# Designing a minibinder for a glycosyl transferase

The target is a glycosyl transferase from Gammaproteobacteria, possibly just one domain of it.

Target sequence: MKLALIIDDYLPDSTRVAAKMFHELAIHLQQWHQITVITPGRDQDEPLITSTLDGINIWRFKSGEIKDVGKVKRAINESLLSWRACHAIKSRVDKDTFDGIIYYSPSIFWGGLVKFLKNRCQCKAYLVLRDLFPRWAIDAGMINKGSLIERYFRFFEKYSCNQADMIGLMSKNNIDVFNADYRGYPTEVLHNWAMLSPITPPPNSYPSIRARLGLEGKVIFFTVATSVMPKIWLT

Starting binder: NDPEDEEVREELEILRQLLEMLRDFVENDGRDDPDVREMHEILRELFEEFEKYLEENGMDTDEVRELYDELLELM

Backbone model:
Amino acid sequence: MKLALIIDDYLPDSTRVAAKMFHELAIHLQQWHQITVITPGRDQDEPLITSTLDGINIWRFKSGEIKDVGKVKRAINESLLSWRACHAIKSRVDKDTFDGIIYYSPSIFWGGLVKFLKNRCQCKAYLVLRDLFPRWAIDAGMINKGSLIERYFRFFEKYSCNQADMIGLMSKNNIDVFNADYRGYPTEVLHNWAMLSPITPPPNSYPSIRARLGLEGKVIFFTVATSVMPKIWLT
Amino acid sequence: NDPEDEEVREELEILRQLLEMLRDFVENDGRDDPDVREMHEILRELFEEFEKYLEENGMDTDEVRELYDELLELM
Repeated sequence: MKLALIIDDYLPDSTRVAAKMFHELAIHLQQWHQITVITPGRDQDEPLITSTLDGINIWRFKSGEIKDVGKVKRAINESLLSWRACHAIKSRVDKDTFDGIIYYSPSIFWGGLVKFLKNRCQCKAYLVLRDLFPRWAIDAGMINKGSLIERYFRFFEKYSCNQADMIGLMSKNNIDVFNADYRGYPTEVLHNWAMLSPITPPPNSYPSIRARLGLEGKVIFFTVATSVMPKIWLT
Repeated sequence: NDPEDEEVREELEILRQLLEMLRDFVENDGRDDPDVREMHEILRELFEEFEKYLEENGMDTDEVRELYDELLELM
């Protein structure tokens, strides 16, 4: 399958642990899929830079990041990420460009980009929800409950979640916390992070049934899709 | 220039881009879409609060008023 992975921080520009974990995931999925990472670029003048890293296609769009400002102003500026991404990539995307979309927190601002891609490509989207902004900021007293700023961020959070055909969270406890804020969304525990290592399978008389049929990437992705809903990836 | 003037200029640019984002929502989904209407109401209040901030600090409000009028015309 041709997969779009929407990630807010990615190699080689980032050296953070999360960016390295996402690259390991992308390398693992590449065994069965064609992977494109769509990610913001912090220090570029070009609207879009395309490159390749270890066989992974990277579409890096100009993010419009502002520095040396408070967290609230930065987050409001980041609400434009989808708008900027769509304008950077729209000429490259037709119905055959992607077969599926996976998008990742911590950003709550991918809803517009995901909606654009789903409509243009007629495909399904999976949200990997690893943290719960704005909830943690409200709980920390950084955002006043009932404020306009809370309404602003909650709108974008809901808009992002609404585009998902399934939402994967890291634990049952994370699902319980999410359900305290939002009910009726399709959720599951995403169990298969441990399969991100690109370990060569052992030599075998039967070893490559999964590899010959392309099932290892499909099993990780199929486990997500089966847990999500069979119809997302099986139709 | 004054650091406050540069900060206001950055904030006005963000508001201008938010207006263009709403314009795209209207074009793609229509004025009657519930998400478009909710975004419009939230942005309207955000622009009103920014205008009040400028007034209270004796700053020029002409640009935010122009953006606000454009925001209202979208709906």

All structures and outcomes here are computed predictions, not measurements.

1. Is the predicted effect on affinity of changing the binder's glutamate 11 to isoleucine and leucine 46 to lysine positive, negative or null? Strongly negative, so the starting design remains the current lead. Glu11 had formed a salt bridge with the target's Lys73, and Leu46 had rested against its Leu148. The candidate cannot be placed reliably on the target, and either the lost charge pair or the new charge beside a hydrophobic residue could be responsible.

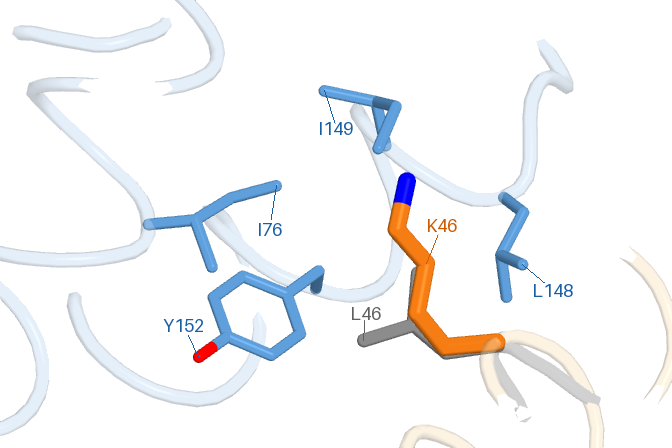
Leucine 46 to lysine, overlaid on the starting pose near the target's Ile76, Leu148, Ile149 and Tyr152, with the old side chain gray, the new one orange and target residues blue. Only one of the repeated predictions is pictured each time, with dashes for its possible hydrogen bonds; the discussion ignores those that don't recur across predictions.

2. Is predicted complex formation favored or disfavored by leucine 18 to methionine with methionine 39 to leucine? Favored, and both replacements enter the current lead. Position 18 shifts from the target's Leu80 to its Tyr152, while position 39 stays against Phe155 and Phe156. The binder's Leu43 also gains Tyr152, and its Glu10 reaches Ile66. The hydrophobic surfaces may fit better, though neither replacement can be credited alone.

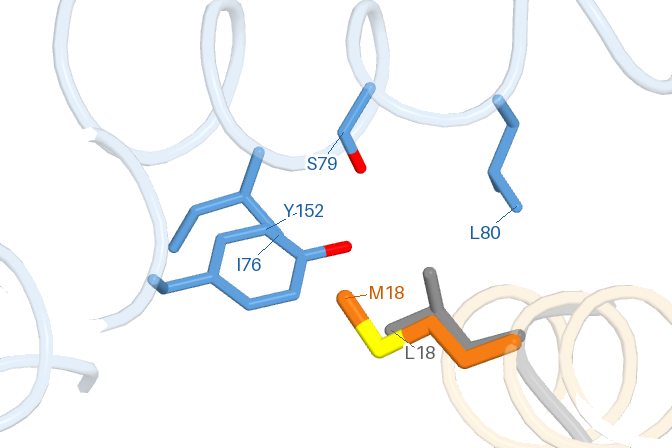
Leucine 18 to methionine, with the target's Ile76, Ser79, Leu80 and Tyr152.

3. Do aspartate 29 to phenylalanine and glutamate 45 to leucine strengthen predicted binding? No, it gets much weaker. The new side chains still touch the target's Lys115 and Leu148, respectively, but the salt bridges to its Lys115 and Arg151 are gone. The binder's Glu38 switches from Lys158 to Arg151, apparently without making up the loss.

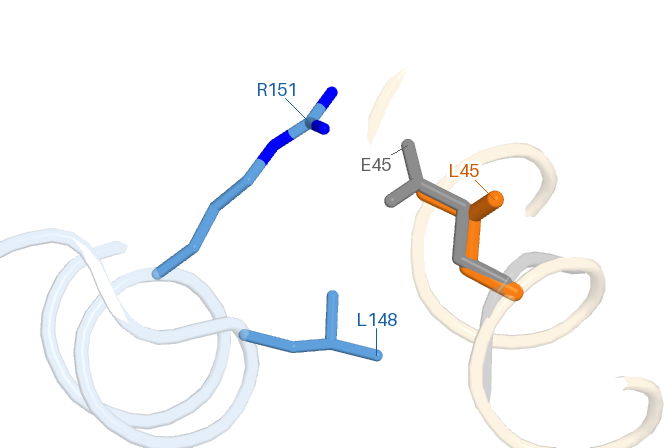
Glutamate 45 to leucine, with the target's Leu148 and Arg151.

4. How does leucine 15 to phenylalanine rate for predicted affinity? Null, most likely, and it is not kept. Neither side chain makes lasting contact with the target, which may explain the tolerance. The binder's Glu10 loses the target's Ile66, so that contact seems to matter little.

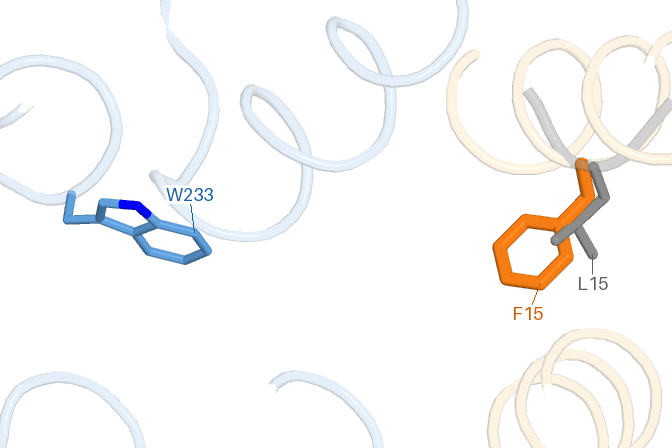
Leucine 15 to phenylalanine, with the target's Trp233.

5. Is the expected effect of glutamine 17 to glutamate on affinity positive, negative or null? Negative, by a wide margin. The side chain still lies against the target's Leu80 and Trp83, and its hydrogen bond to Arg84 becomes a salt bridge. Elsewhere, the binder's Ile42 loses the target's Phe155. Stripping water from a charge beside nonpolar residues may cost more than the bridge returns.

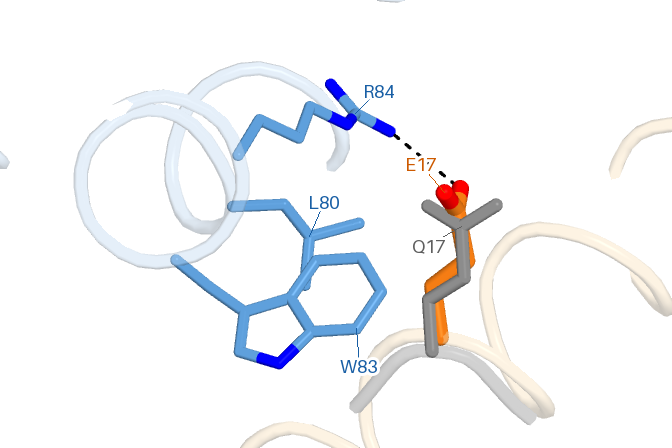
Glutamine 17 to glutamate, with the target's Leu80, Trp83 and Arg84.

6. Does methionine 18 to aspartate favor or disfavor the modelled complex? It strongly disfavors it. A hydrogen bond takes the place of nonpolar contact with the target's Tyr152. The binder's Leu43 also loses that ring, and its Gln17 and Glu20 lose Trp83. A short, charged side chain probably suits this hydrophobic patch poorly.

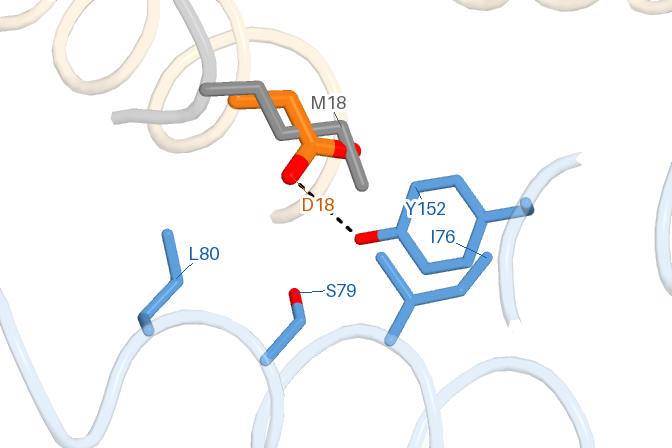
Methionine 18 to aspartate, with the target's Ile76, Ser79, Leu80 and Tyr152.

7. Is binding predicted to strengthen with glutamate 10 to arginine and glutamate 49 to leucine? No, it weakens. Leu49 settles against the target's Leu148, which Glu49 only grazed, but Arg10 keeps neither the contact with Ile66 nor the salt bridge to Lys73. Reversing the charge beside that lysine may outweigh the added packing.

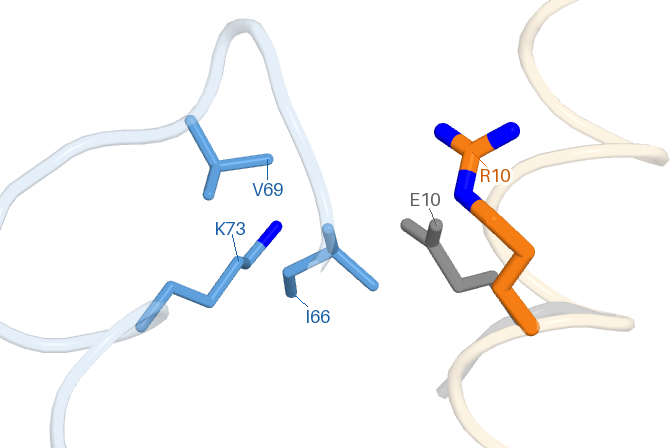
Glutamate 10 to arginine, with the target's Ile66, Val69 and Lys73.

8. How do aspartate 35 to asparagine and tyrosine 53 to phenylalanine rate for predicted affinity? Negative, most likely. Asp35 touched the target's Phe155 and Tyr159, whereas Asn35 keeps only Phe155, and the binder's Asp29 now hydrogen-bonds to Tyr159. Position 53 stays off the interface. Suspicion falls on position 35, but the pairing leaves the cause open.

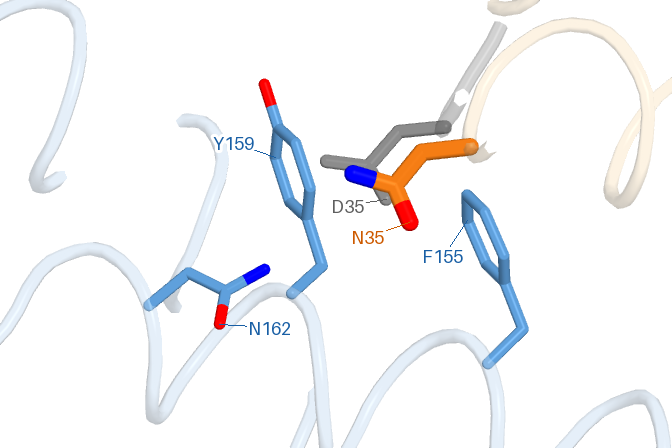
Aspartate 35 to asparagine, with the target's Phe155, Tyr159 and Asn162.

9. What is the computed effect on affinity of glutamate 10 to leucine with isoleucine 42 to arginine? Sharply negative, and no dependable bound arrangement emerges. Glu10 had paired with the target's Lys73, and Ile42 had nestled against its Arg151, Tyr152 and Phe155. Losing the salt bridge could hurt, as could putting a positive charge beside Arg151.

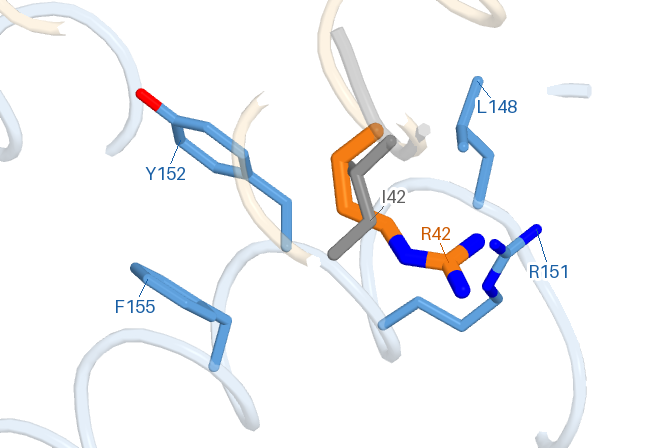
Isoleucine 42 to arginine, overlaid on the current lead's pose near the target's Leu148, Arg151, Tyr152 and Phe155.

10. Is complex formation predicted to be favored or disfavored by glutamate 11 to threonine? Disfavored. The salt bridge to the target's Lys73 becomes a hydrogen bond, and the binder's Ile14 gains contact with that lysine. A short, neutral hydroxyl seems an incomplete substitute for a carboxylate.

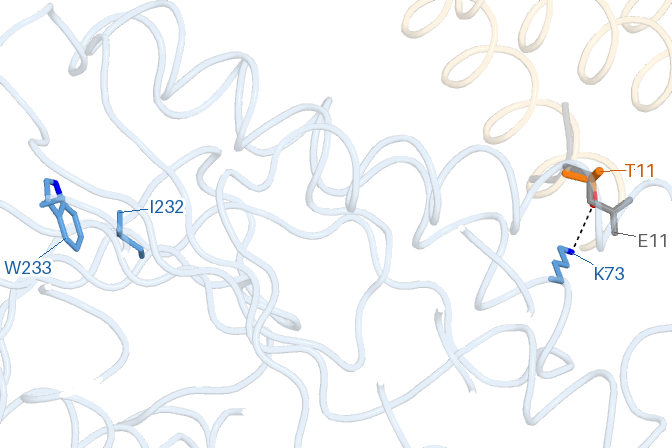
Glutamate 11 to threonine, with the target's Lys73, Ile232 and Trp233.

11. Does aspartate 24 to tyrosine strengthen modelled binding? No, binding gets weaker. Asp24 hydrogen-bonded to the target's Trp83 and His87, while the tyrosine merely leans on them. The binder's Gln17 and Glu20 also lose Trp83, suggesting that the bulky ring disturbs its neighbors.

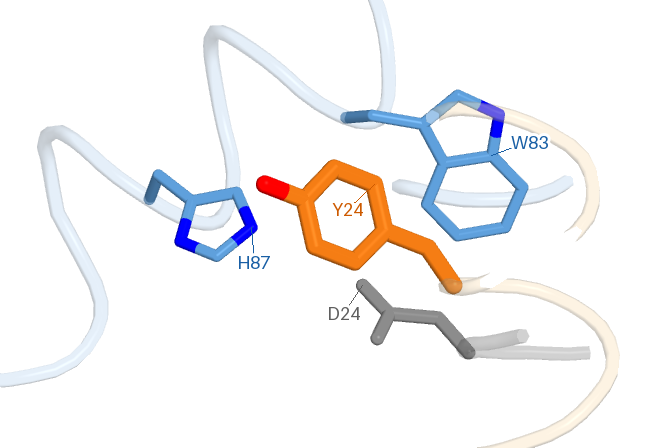
Aspartate 24 to tyrosine, with the target's Trp83 and His87.

12. Does aspartate 35 to methionine rate as positive, negative or null for expected affinity? Probably negative. Methionine keeps the contacts with the target's Phe155 and Tyr159, although the binder's Leu39 loses Phe156. The contacts give no clear explanation, but both candidates that remove this negative charge fall behind.

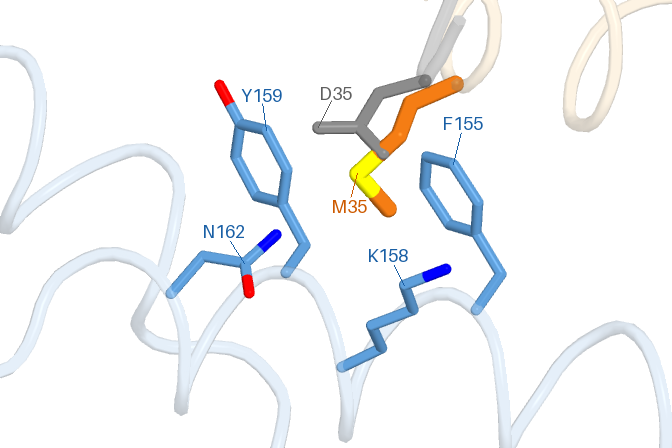
Aspartate 35 to methionine, with the target's Phe155, Lys158, Tyr159 and Asn162.

13. Is the predicted effect of glutamate 11 to valine on affinity positive, negative or null? Strongly negative. Valine still touches the target's Lys73, but offers neither glutamate's salt bridge nor threonine's hydrogen bond. This suggests that the lysine needs a polar partner here, preferably a charged one.

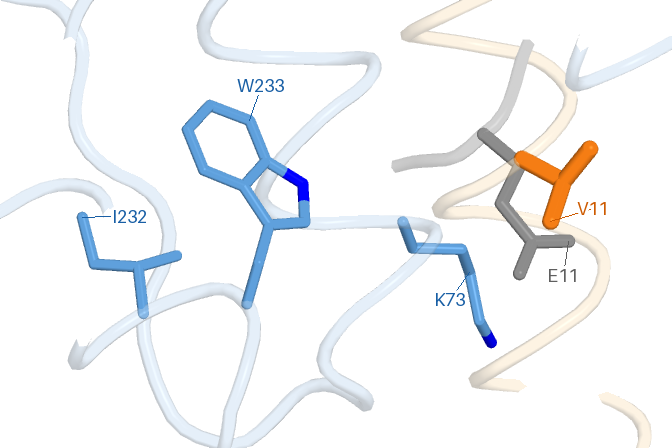
Glutamate 11 to valine, with the target's Lys73, Ile232 and Trp233.

14. Do glutamate 11 to threonine and leucine 72 to valine favor or disfavor the predicted complex? They disfavor it. Thr11 again trades the salt bridge to the target's Lys73 for a hydrogen bond, and the binder's Glu7 loses its own bridge to that lysine. Position 72, on the binder's third helix, stays clear of the target and brings no rescue.

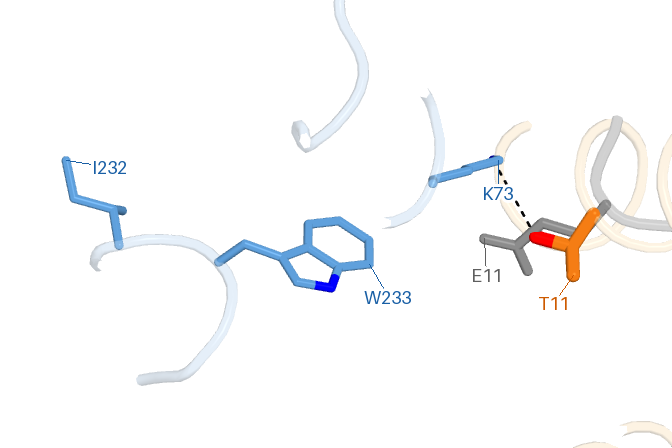
Glutamate 11 to threonine, with the target's Lys73, Ile232 and Trp233.

15. Does isoleucine 42 to leucine strengthen predicted binding? Yes, and it joins Met18 and Leu39 in the current lead. Leucine meets the same target residues, Arg151, Tyr152 and Phe155, while the binder's Ile14 gains contact with Asn77. Leucine's different branching may fit the rings better, and it generally suits a helix more than isoleucine does.

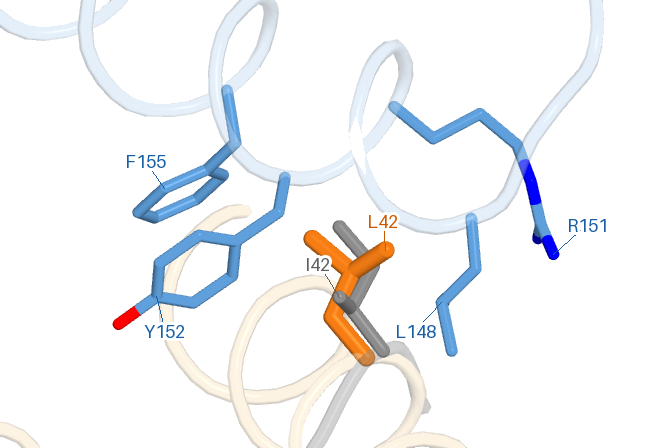
Isoleucine 42 to leucine, with the target's Leu148, Arg151, Tyr152 and Phe155.

16. How do glutamate 11 to threonine and isoleucine 14 to leucine rate for computed affinity? Negative, most likely. Leu14 spreads from the target's Asn77 onto Lys73 and Ile76, but Thr11 only brushes Lys73. The wider contact apparently does not offset the missing salt bridge.

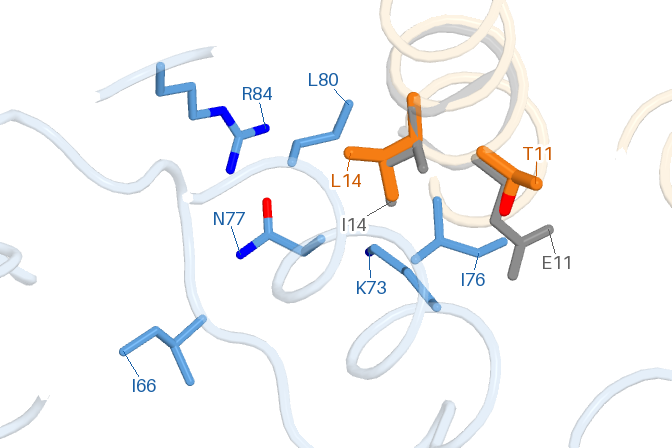
Isoleucine 14 to leucine and glutamate 11 to threonine, with the target's Ile66, Lys73, Ile76, Asn77, Leu80 and Arg84.

17. Is the predicted effect on affinity of isoleucine 14 to leucine alone positive, negative or null? Negative. Leucine keeps the target's Asn77 and adds Lys73, so the contacts do not explain the decline. The replacement that helps at position 42 does not transfer to this site.

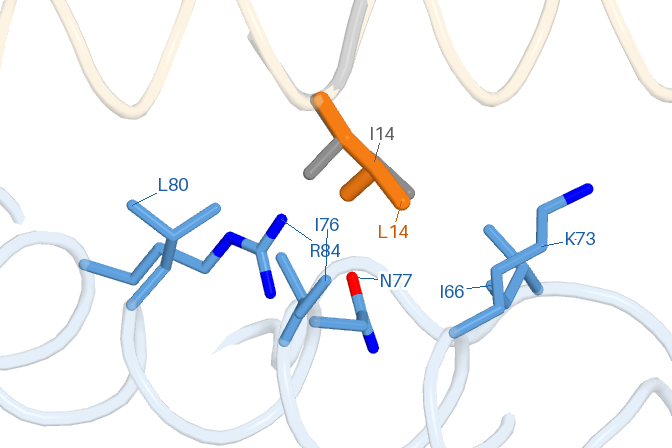
Isoleucine 14 to leucine, with the target's Ile66, Lys73, Ile76, Asn77, Leu80 and Arg84.

The best design is candidate 15, which carries Met18, Leu39 and Leu42. It is predicted to bind far better than the starting design, with a confidently modelled interface.

Final binder: NDPEDEEVREELEILRQMLEMLRDFVENDGRDDPDVRELHELLRELFEEFEKYLEENGMDTDEVRELYDELLELM

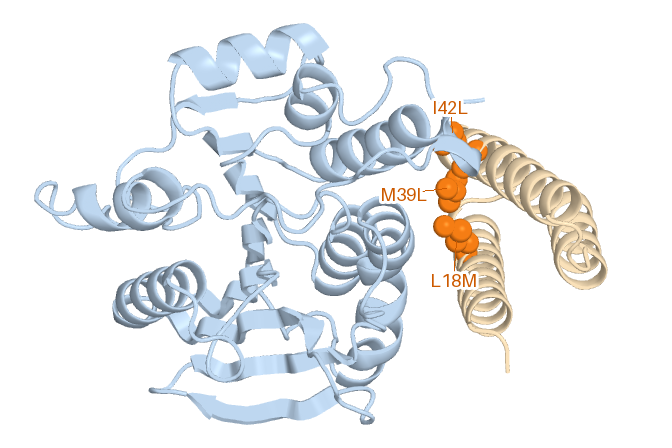
The final complex, with the target pale blue, the binder pale orange and side chains that differ from the start as orange spheres.

The predictions favor a hydrophobic center spanning the binder's first two helices. Its Met18, Met21, Phe25, Leu39, Leu42, Leu43 and Leu46 cover the target's Ile76, Leu80, Trp83, Leu148, Tyr152, Phe155, Phe156 and Tyr159. The gains here come from exchanging one nonpolar shape for another, while every candidate that adds a charge fares much worse.

Around that center, the predictions favor specific polar partners. The binder's Glu10 and Glu11 pair with the target's Lys73, Asp29 with Lys115, and Glu45 with Arg151, though of these only Glu11 is tested alone. Neutral Gln17 suits the target's Arg84, and small Asp24 suits its Trp83 and His87. The binder also does best keeping Ile14 and Asp35. On these predictions, avoid charging the hydrophobic center or position 17, and avoid trading salt bridges or hydrogen bonds for nonpolar contact.